User: The target is thioredoxin from Candidatus Pelagibacterales: MLIDFTDSDFETKVKNEEVSILQFSAAWCAPCKVLKPIMEKLSDEFKDKANFYYADIDEKAINSASAAAVRGVPTVVVYKKGLEVARKVGGLPEQQMRDFLKENL
The starting antibody Fv is: VH: QVQLVQSGAEVKKPGASVKVSCRASGYNFIFHLHSWVRQAPGQGLEWMGWISAYFNIIDYSQKLQGRVTMTTDTSTNTVYMELRTLQSDDTAVYYCARLEPNYDDGIITFSIAVWGQGTTVTVSS VL: DVVMTQSPLSLPVTLGQPASISCRSSQSRVGSIIDTAINWFQQGPGQSPRRLIYKVSNRSSGVPDRFSGSGSGTDFTLKISRVEAEDVGVYYCMQTQHDPQTFGGGTKVEIK

In silico complex, binder last:
Amino acid sequence: MLIDFTDSDFETKVKNEEVSILQFSAAWCAPCKVLKPIMEKLSDEFKDKANFYYADIDEKAINSASAAAVRGVPTVVVYKKGLEVARKVGGLPEQQMRDFLKENL
Amino acid sequence: QVQLVQSGAEVKKPGASVKVSCRASGYNFIFHLHSWVRQAPGQGLEWMGWISAYFNIIDYSQKLQGRVTMTTDTSTNTVYMELRTLQSDDTAVYYCARLEPNYDDGIITFSIAVWGQGTTVTVSS
Amino acid sequence: DVVMTQSPLSLPVTLGQPASISCRSSQSRVGSIIDTAINWFQQGPGQSPRRLIYKVSNRSSGVPDRFSGSGSGTDFTLKISRVEAEDVGVYYCMQTQHDPQTFGGGTKVEIK
Repeated sequence: MLIDFTDSDFETKVKNEEVSILQFSAAWCAPCKVLKPIMEKLSDEFKDKANFYYADIDEKAINSASAAAVRGVPTVVVYKKGLEVARKVGGLPEQQMRDFLKENL
Repeated sequence: QVQLVQSGAEVKKPGASVKVSCRASGYNFIFHLHSWVRQAPGQGLEWMGWISAYFNIIDYSQKLQGRVTMTTDTSTNTVYMELRTLQSDDTAVYYCARLEPNYDDGIITFSIAVWGQGTTVTVSS
Repeated sequence: DVVMTQSPLSLPVTLGQPASISCRSSQSRVGSIIDTAINWFQQGPGQSPRRLIYKVSNRSSGVPDRFSGSGSGTDFTLKISRVEAEDVGVYYCMQTQHDPQTFGGGTKVEIK
């Protein structure tokens, strides 16, 4: 399950989590619509390893997208204890996204 | 009022370090990227890098990688730039700047909306 | 790295006449994002730069409507429809979408 991310959640949640996965996206974005169900599936597969967030850049995560220097959507960022360890810009097929996550968990 | 106020001029010898401060006011500091840009006497503008306080991420200019460190203090809304192993060609005015995002159909573009007053650093033997 | 080439390097103008400054980006990285992140700055003598134009054609607040930006692809232009004495200084174009962010070499505008 993807958790809806708000601008306050980084400080209150992500900084204290062992692994957090943030998907910066927008509802109107076609590649984002393709990626979202993939990330929902992977969030269940890796539920014991990481918390997965959906960060809508048009809504409650607009300031976070800017502060993360996100220049395009979708963008997936992996955090460990609030430190960015990896970033993937653009959508990936499910297996490639799974491999990316496994490399960074 | 949005402002970036920088520390005063510095005179340094080759091999030393300098740390320039930039205090921000009038906006929500942690959500904006901040850049450093320098300008040698009679020369154009050179980008040095940017920093995000909120995510604690930085992108340094490759030319300066290994000699520059950028940090923030969110309790005082201050950005710092430290340049080590100074040489005479590091003599310049150093500007801090606030990046402003602009959203357009899934793309976020950045621009420099606000500049500090500049800090003159002179490196001479 | 994206190279920004400005011309002319020096632009003497008569008060009240138009001025035009060109900025060309290299195509070392293929993509349309470059043409949406072009900014223009003016720097007076001994002053910090100030933003005139962002995102190719948007005027910053407080910038007179005699300034306009245009362009697409790799070719961008800043125009001043009627130059005033306060318009002297060095003008820079800048791209911010690709790191390293890069500036043009500058164009010095002066009244002849």
Where is the site?

Model: It spans target Asp7 to Glu11, the helix from Ile62 to Ala68, and nearby loops, notably Ala69 to Val73. Structures and binding effects here are computed, not experimentally tested. Numbering is sequential along each chain. Antibody residues carry HC (heavy chain) or LC (light chain); unmarked residues are the target's.

User: What happens in trial 1, with HC Ile30 to Val, HC Phe31 to Ala, HC Ile57 to Arg and HC Phe110 to Ile?

Model: In order, the originals graze Ala67, meet Asp7 and Asn63, touch Ala68, and cover Ser66, Ala69 and Arg71. The variant underperforms the start in silico. Its placement is uncertain, leaving the cause unclear.

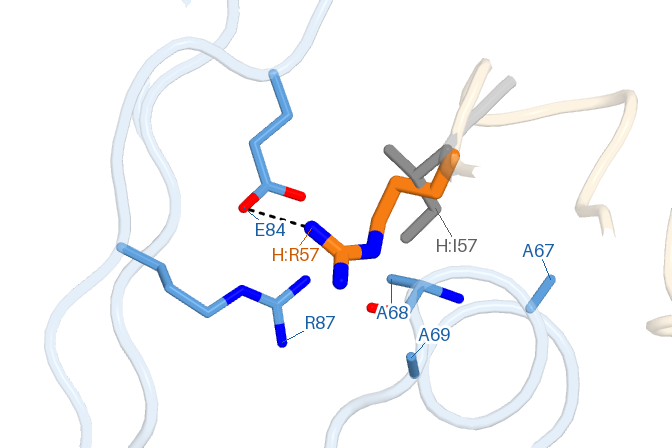
HC Ile57 to Arg near Ala68 and Glu84, with old side chains gray, new ones orange and target residues blue. Throughout, dashed lines are the polar contacts of just the one model drawn; a bond that most other predictions lack is treated as absent in the text.

User: How about HC Gly106 to Phe with LC Gln97 to Leu?

Model: Their backbones hydrogen-bond to Val73 and Arg71, respectively. The pair is predicted to bind worse. No reliable pose emerges; a ring may fit poorly where glycine sat.

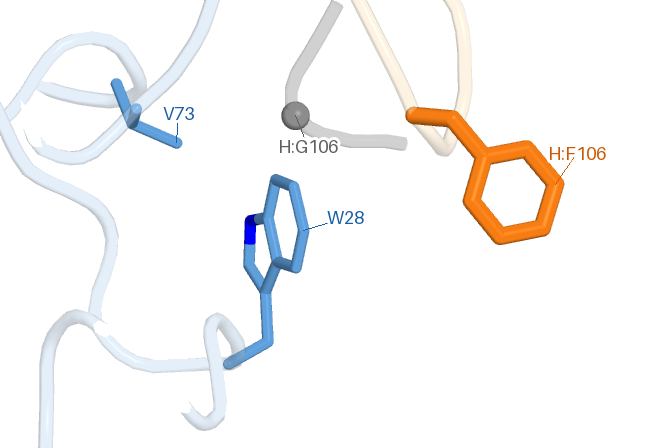
HC Gly106 to Phe, overlaid on the starting pose near Trp28 and Val73.

User: And HC Trp50 to Met, HC Tyr103 to His and HC Ile108 to Asp?

Model: HC Trp50 touches Ala69, HC Tyr103 hydrogen-bonds to Ile62's backbone, and HC Ile108 contacts Ala65, Val70 and Arg71. Predicted affinity decreases. The pose is unresolved, but aspartate plausibly dislikes that largely nonpolar patch.

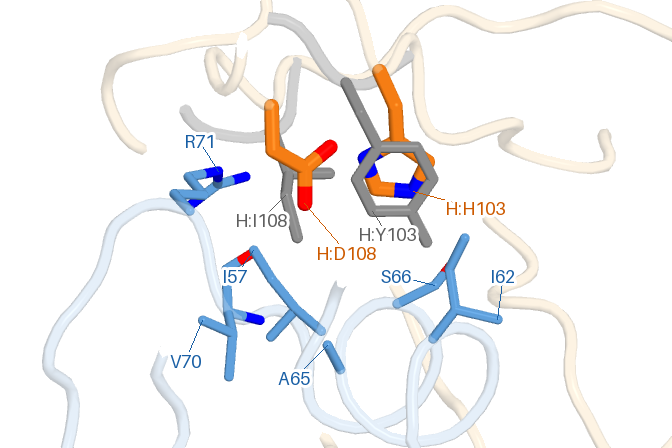
HC Ile108 to Asp and HC Tyr103 to His, overlaid near Ile62 and Val70.

User: What about HC Phe31 to Leu and HC Tyr54 to Phe?

Model: HC Phe31 meets Asp7 and Asn63; HC Tyr54 hydrogen-bonds to Asp7's backbone and lies against Phe10, Ser64 and Ala67. This comes out behind in the prediction. Placement is doubtful, though losing the hydroxyl probably costs that bond.

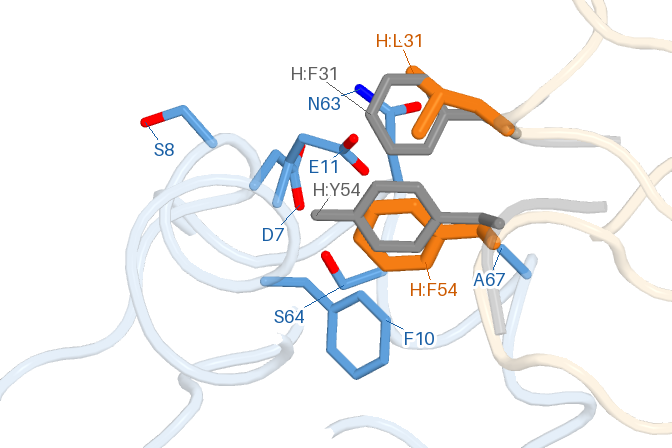
HC Tyr54 to Phe and HC Phe31 to Leu, overlaid near Asp7 and Phe10.

User: How do HC Phe31 to Pro and HC Tyr103 to Lys fare?

Model: The old rings rest on Asp7 and Asn63, and on Ile62, respectively. The result is a poorer predicted binder, with no dependable pose. Proline might distort its loop.

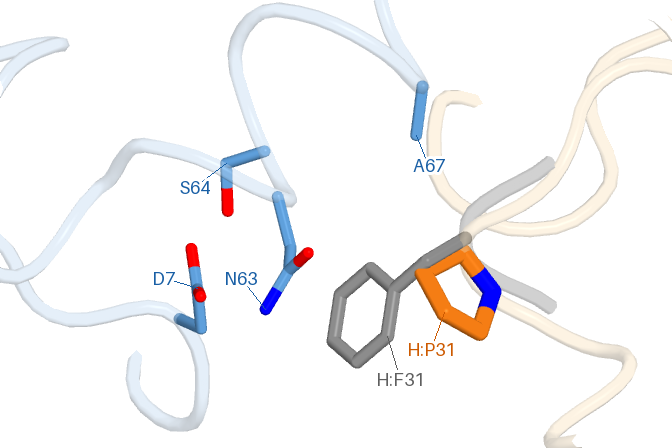
HC Phe31 to Pro, overlaid near Asp7 and Asn63.

User: And HC Phe31 to Tyr, HC Tyr54 to Arg and HC Tyr103 to Leu?

Model: The first two adjoin Asp7, the third Ile62. This outperforms the start in silico and becomes the current lead. HC Tyr31 retains its contacts, HC Arg54 keeps the Asp7 bond and adds one to Ser64, and HC Leu103 shifts to Ile57 and Asp58. Arginine's extra hydrogen bonding may help, though no swap is isolated.

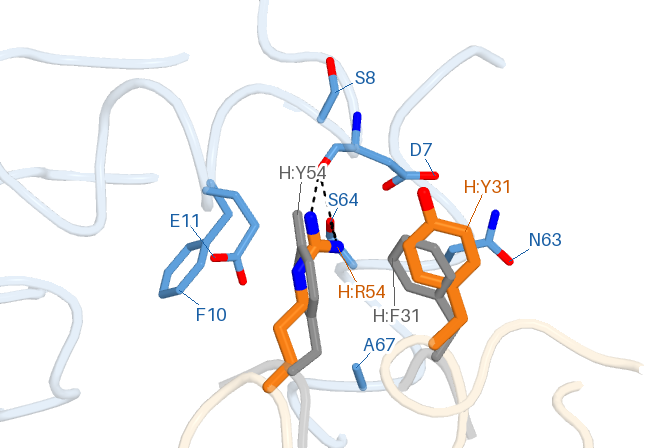
HC Tyr54 to Arg and HC Phe31 to Tyr near Asp7 and Ser64.

User: What follows from HC Tyr31 to Asn, HC Ile107 to Leu, HC Ile108 to Val and LC Asp99 to Gln?

Model: HC Tyr31 meets Asp7 and Asn63. The others contact Arg71: HC Ile107 lightly, HC Ile108 by backbone pairing and packing, LC Asp99 through a salt bridge. Predicted affinity decreases sharply. The pose is uncertain; lost charge pairing and a shorter HC 108 side chain could contribute.

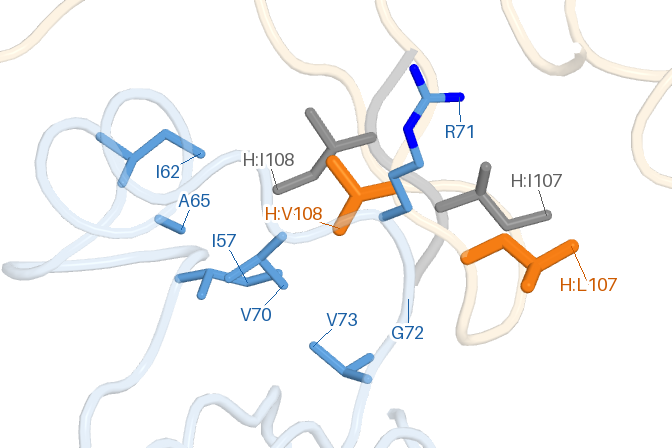
HC Ile108 to Val and HC Ile107 to Leu near Val70 and Arg71.

User: Suppose HC Gly106 to Phe and LC Gln97 to Leu join LC Asp35 to Glu?

Model: The first two still bond to Val73 and Arg71, while LC Asp35 has no lasting contact. The trio underperforms the current lead in silico. It cannot be placed reliably; the ring is again a suspect.

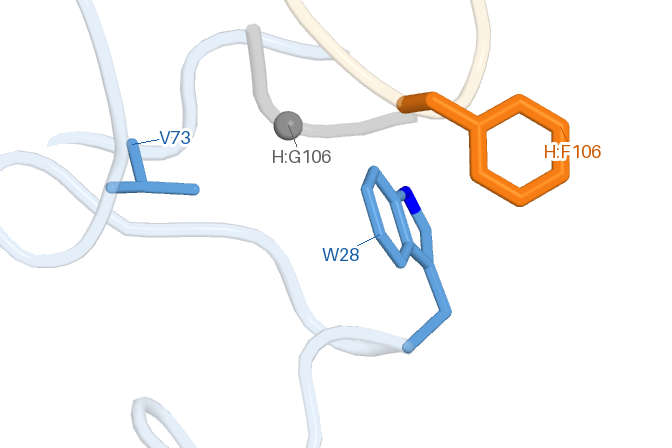
HC Gly106 to Phe, overlaid on the lead's pose near Trp28 and Val73.

User: What about HC Leu33 to Glu, HC Phe55 to Ile, HC Ile57 to Asp and LC His98 to Tyr?

Model: The HC residues together cover Ala67 to Ala69, HC Phe55 also reaches Phe10 and Tyr79, and LC His98 brushes Arg71. This is predicted to bind much worse. No clear pose forms, perhaps because two carboxylates would face alanines.

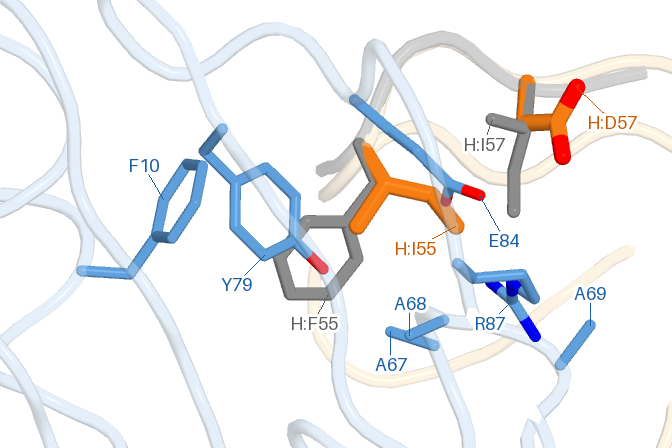
HC Phe55 to Ile and HC Ile57 to Asp, overlaid near Phe10 and Ala68.

User: And HC Tyr31 to Gln with HC Phe110 to Lys?

Model: HC Tyr31 touches Asp7 and Asn63, and HC Phe110 touches Ser66 and Arg71. The pair comes out ahead in the prediction, becoming the current lead. HC Gln31 keeps Asp7, while HC Lys110 only skims Ser66. Elsewhere, HC Arg54 gains a salt bridge to Glu11, which may outweigh the lost packing.

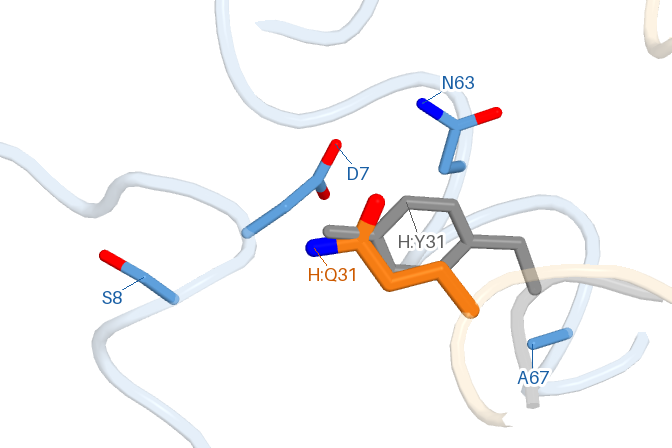
HC Tyr31 to Gln near Asp7 and Asn63.

User: How do HC Asp105 to Gly and LC Gln97 to Leu compare?

Model: HC Asp105 grazes Trp28, and LC Gln97 now lacks steady contact. This is a better predicted binder, so both carry forward. HC Gly105 and LC Leu97 merely brush Trp28 and Arg71, leaving the gain unexplained. Leucine's success here strengthens suspicion of HC Phe106 in the earlier trials.

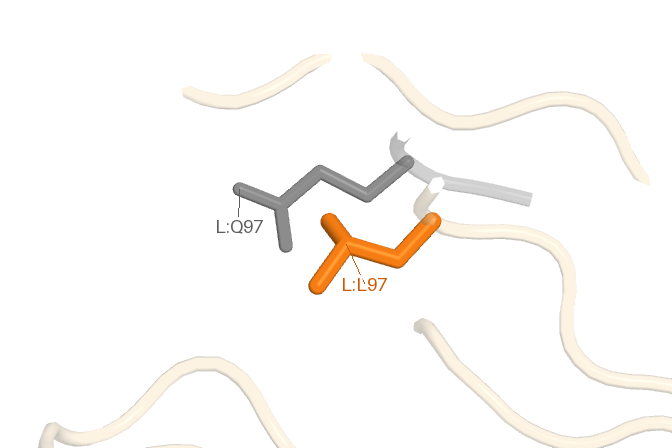
LC Gln97 to Leu, with no target residue close enough to draw.

User: What of HC Arg54 to Glu, HC Leu103 to Ile, HC Gly106 to Met and HC Ala113 to Asp?

Model: HC Arg54 bonds to Asp7, Glu11 and Ser64, and HC Leu103 meets Ile57 and Asp58. HC Gly106 skims Trp28 and Arg71 to Val73; HC Ala113 has no stable contact. The variant falls far behind in the prediction. Its pose is unsettled, but Glu11 would likely repel HC Glu54.

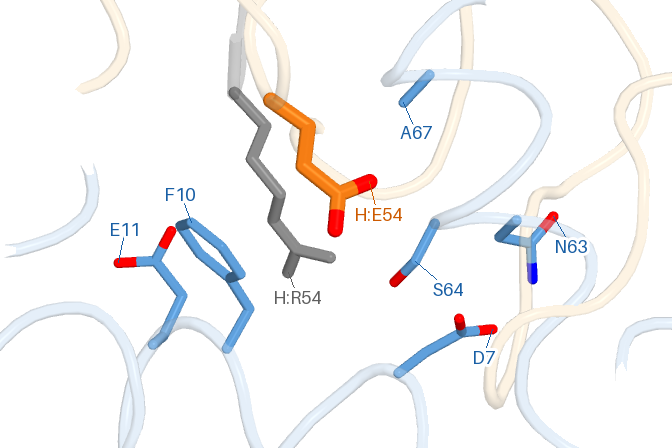
HC Arg54 to Glu, overlaid near Asp7 and Glu11.

User: And HC Gly106 to Phe with HC Lys110 to Phe?

Model: The glycine touches lightly, as before, and the lysine has no consistent partner. Predicted affinity decreases greatly. HC Phe106 reaches Trp28, Cys29 and Pro31, and HC Phe110 regains Ser66 and Arg71, yet HC Arg54 loses its Asp7 bond. The added bulk may shift the antibody unfavorably.

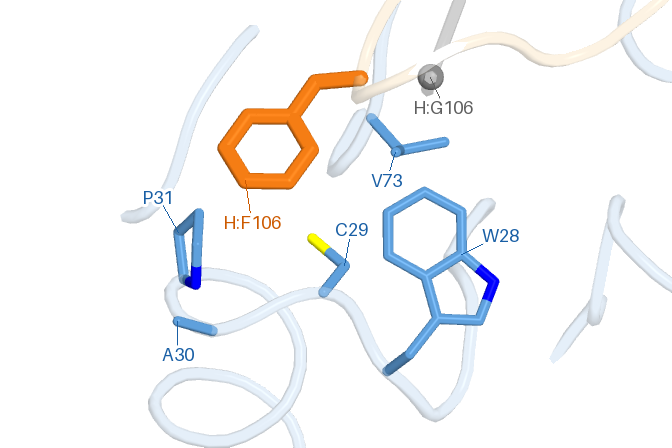
HC Gly106 to Phe near Trp28, Cys29 and Pro31.

User: What about HC Asn28 to Thr, HC Gln31 to Tyr, HC Phe55 to Ser and HC Asn102 to Leu?

Model: HC Asn28 has no steady contact, and HC Gln31 and HC Asn102 graze the Asp7 region and Ile62, respectively. HC Phe55 lies against Phe10, Ala67, Ala68 and Tyr79. The variant is predicted to bind better and becomes the current lead. HC Tyr31 meets Asp7 and Asn63 and hydrogen-bonds to Ser8's backbone, while HC Ser55 bonds to Ala67's. These bonds may explain the gain, since the other two new residues make no lasting contact.

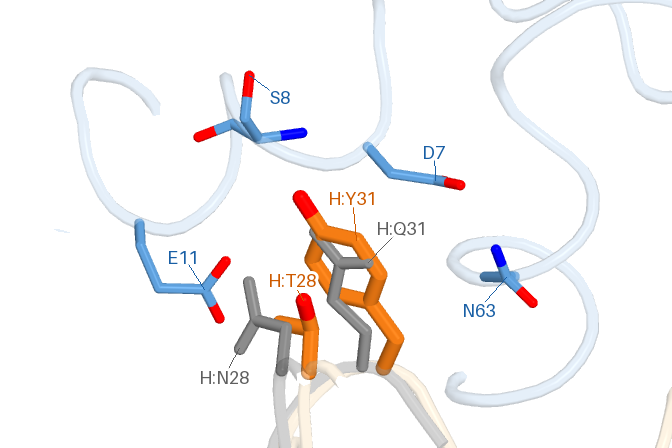
HC Gln31 to Tyr and HC Asn28 to Thr near Asp7 and Ser8.

User: Which design is best overall?

Model: That one, which far outperforms the start in silico and has a confidently modelled interface: VH: QVQLVQSGAEVKKPGASVKVSCRASGYTFIYHLHSWVRQAPGQGLEWMGWISARSNIIDYSQKLQGRVTMTTDTSTNTVYMELRTLQSDDTAVYYCARLEPLLDGGIITKSIAVWGQGTTVTVSS VL: DVVMTQSPLSLPVTLGQPASISCRSSQSRVGSIIDTAINWFQQGPGQSPRRLIYKVSNRSSGVPDRFSGSGSGTDFTLKISRVEAEDVGVYYCMQTLHDPQTFGGGTKVEIK

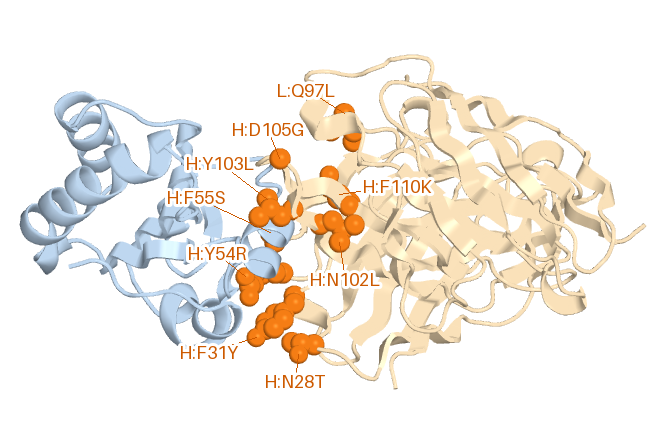
The final complex, with target pale blue, binder pale orange and changed side chains as orange spheres.

User: What does this target want from a binder?

Model: The predictions favor hydrogen-bond donors around Asp7 to Glu11: HC Arg54 above all, with HC Tyr31, although glutamine also serves there. Small hydroxyls, HC Ser52 and HC Ser55, suit Ala67's backbone. Nonpolar HC Leu33, HC Ile57 and HC Pro101 cover the stretch from Ile62 to Ala69, while HC Leu103 and HC Ile108 meet target Ile57. The backbones of HC Ile108 and LC Leu97 hold Arg71.

The predictions disfavor bulk at HC 106 and acids at HC 33, 54, 57 or 108. Because every swap comes with others, these preferences remain inferences.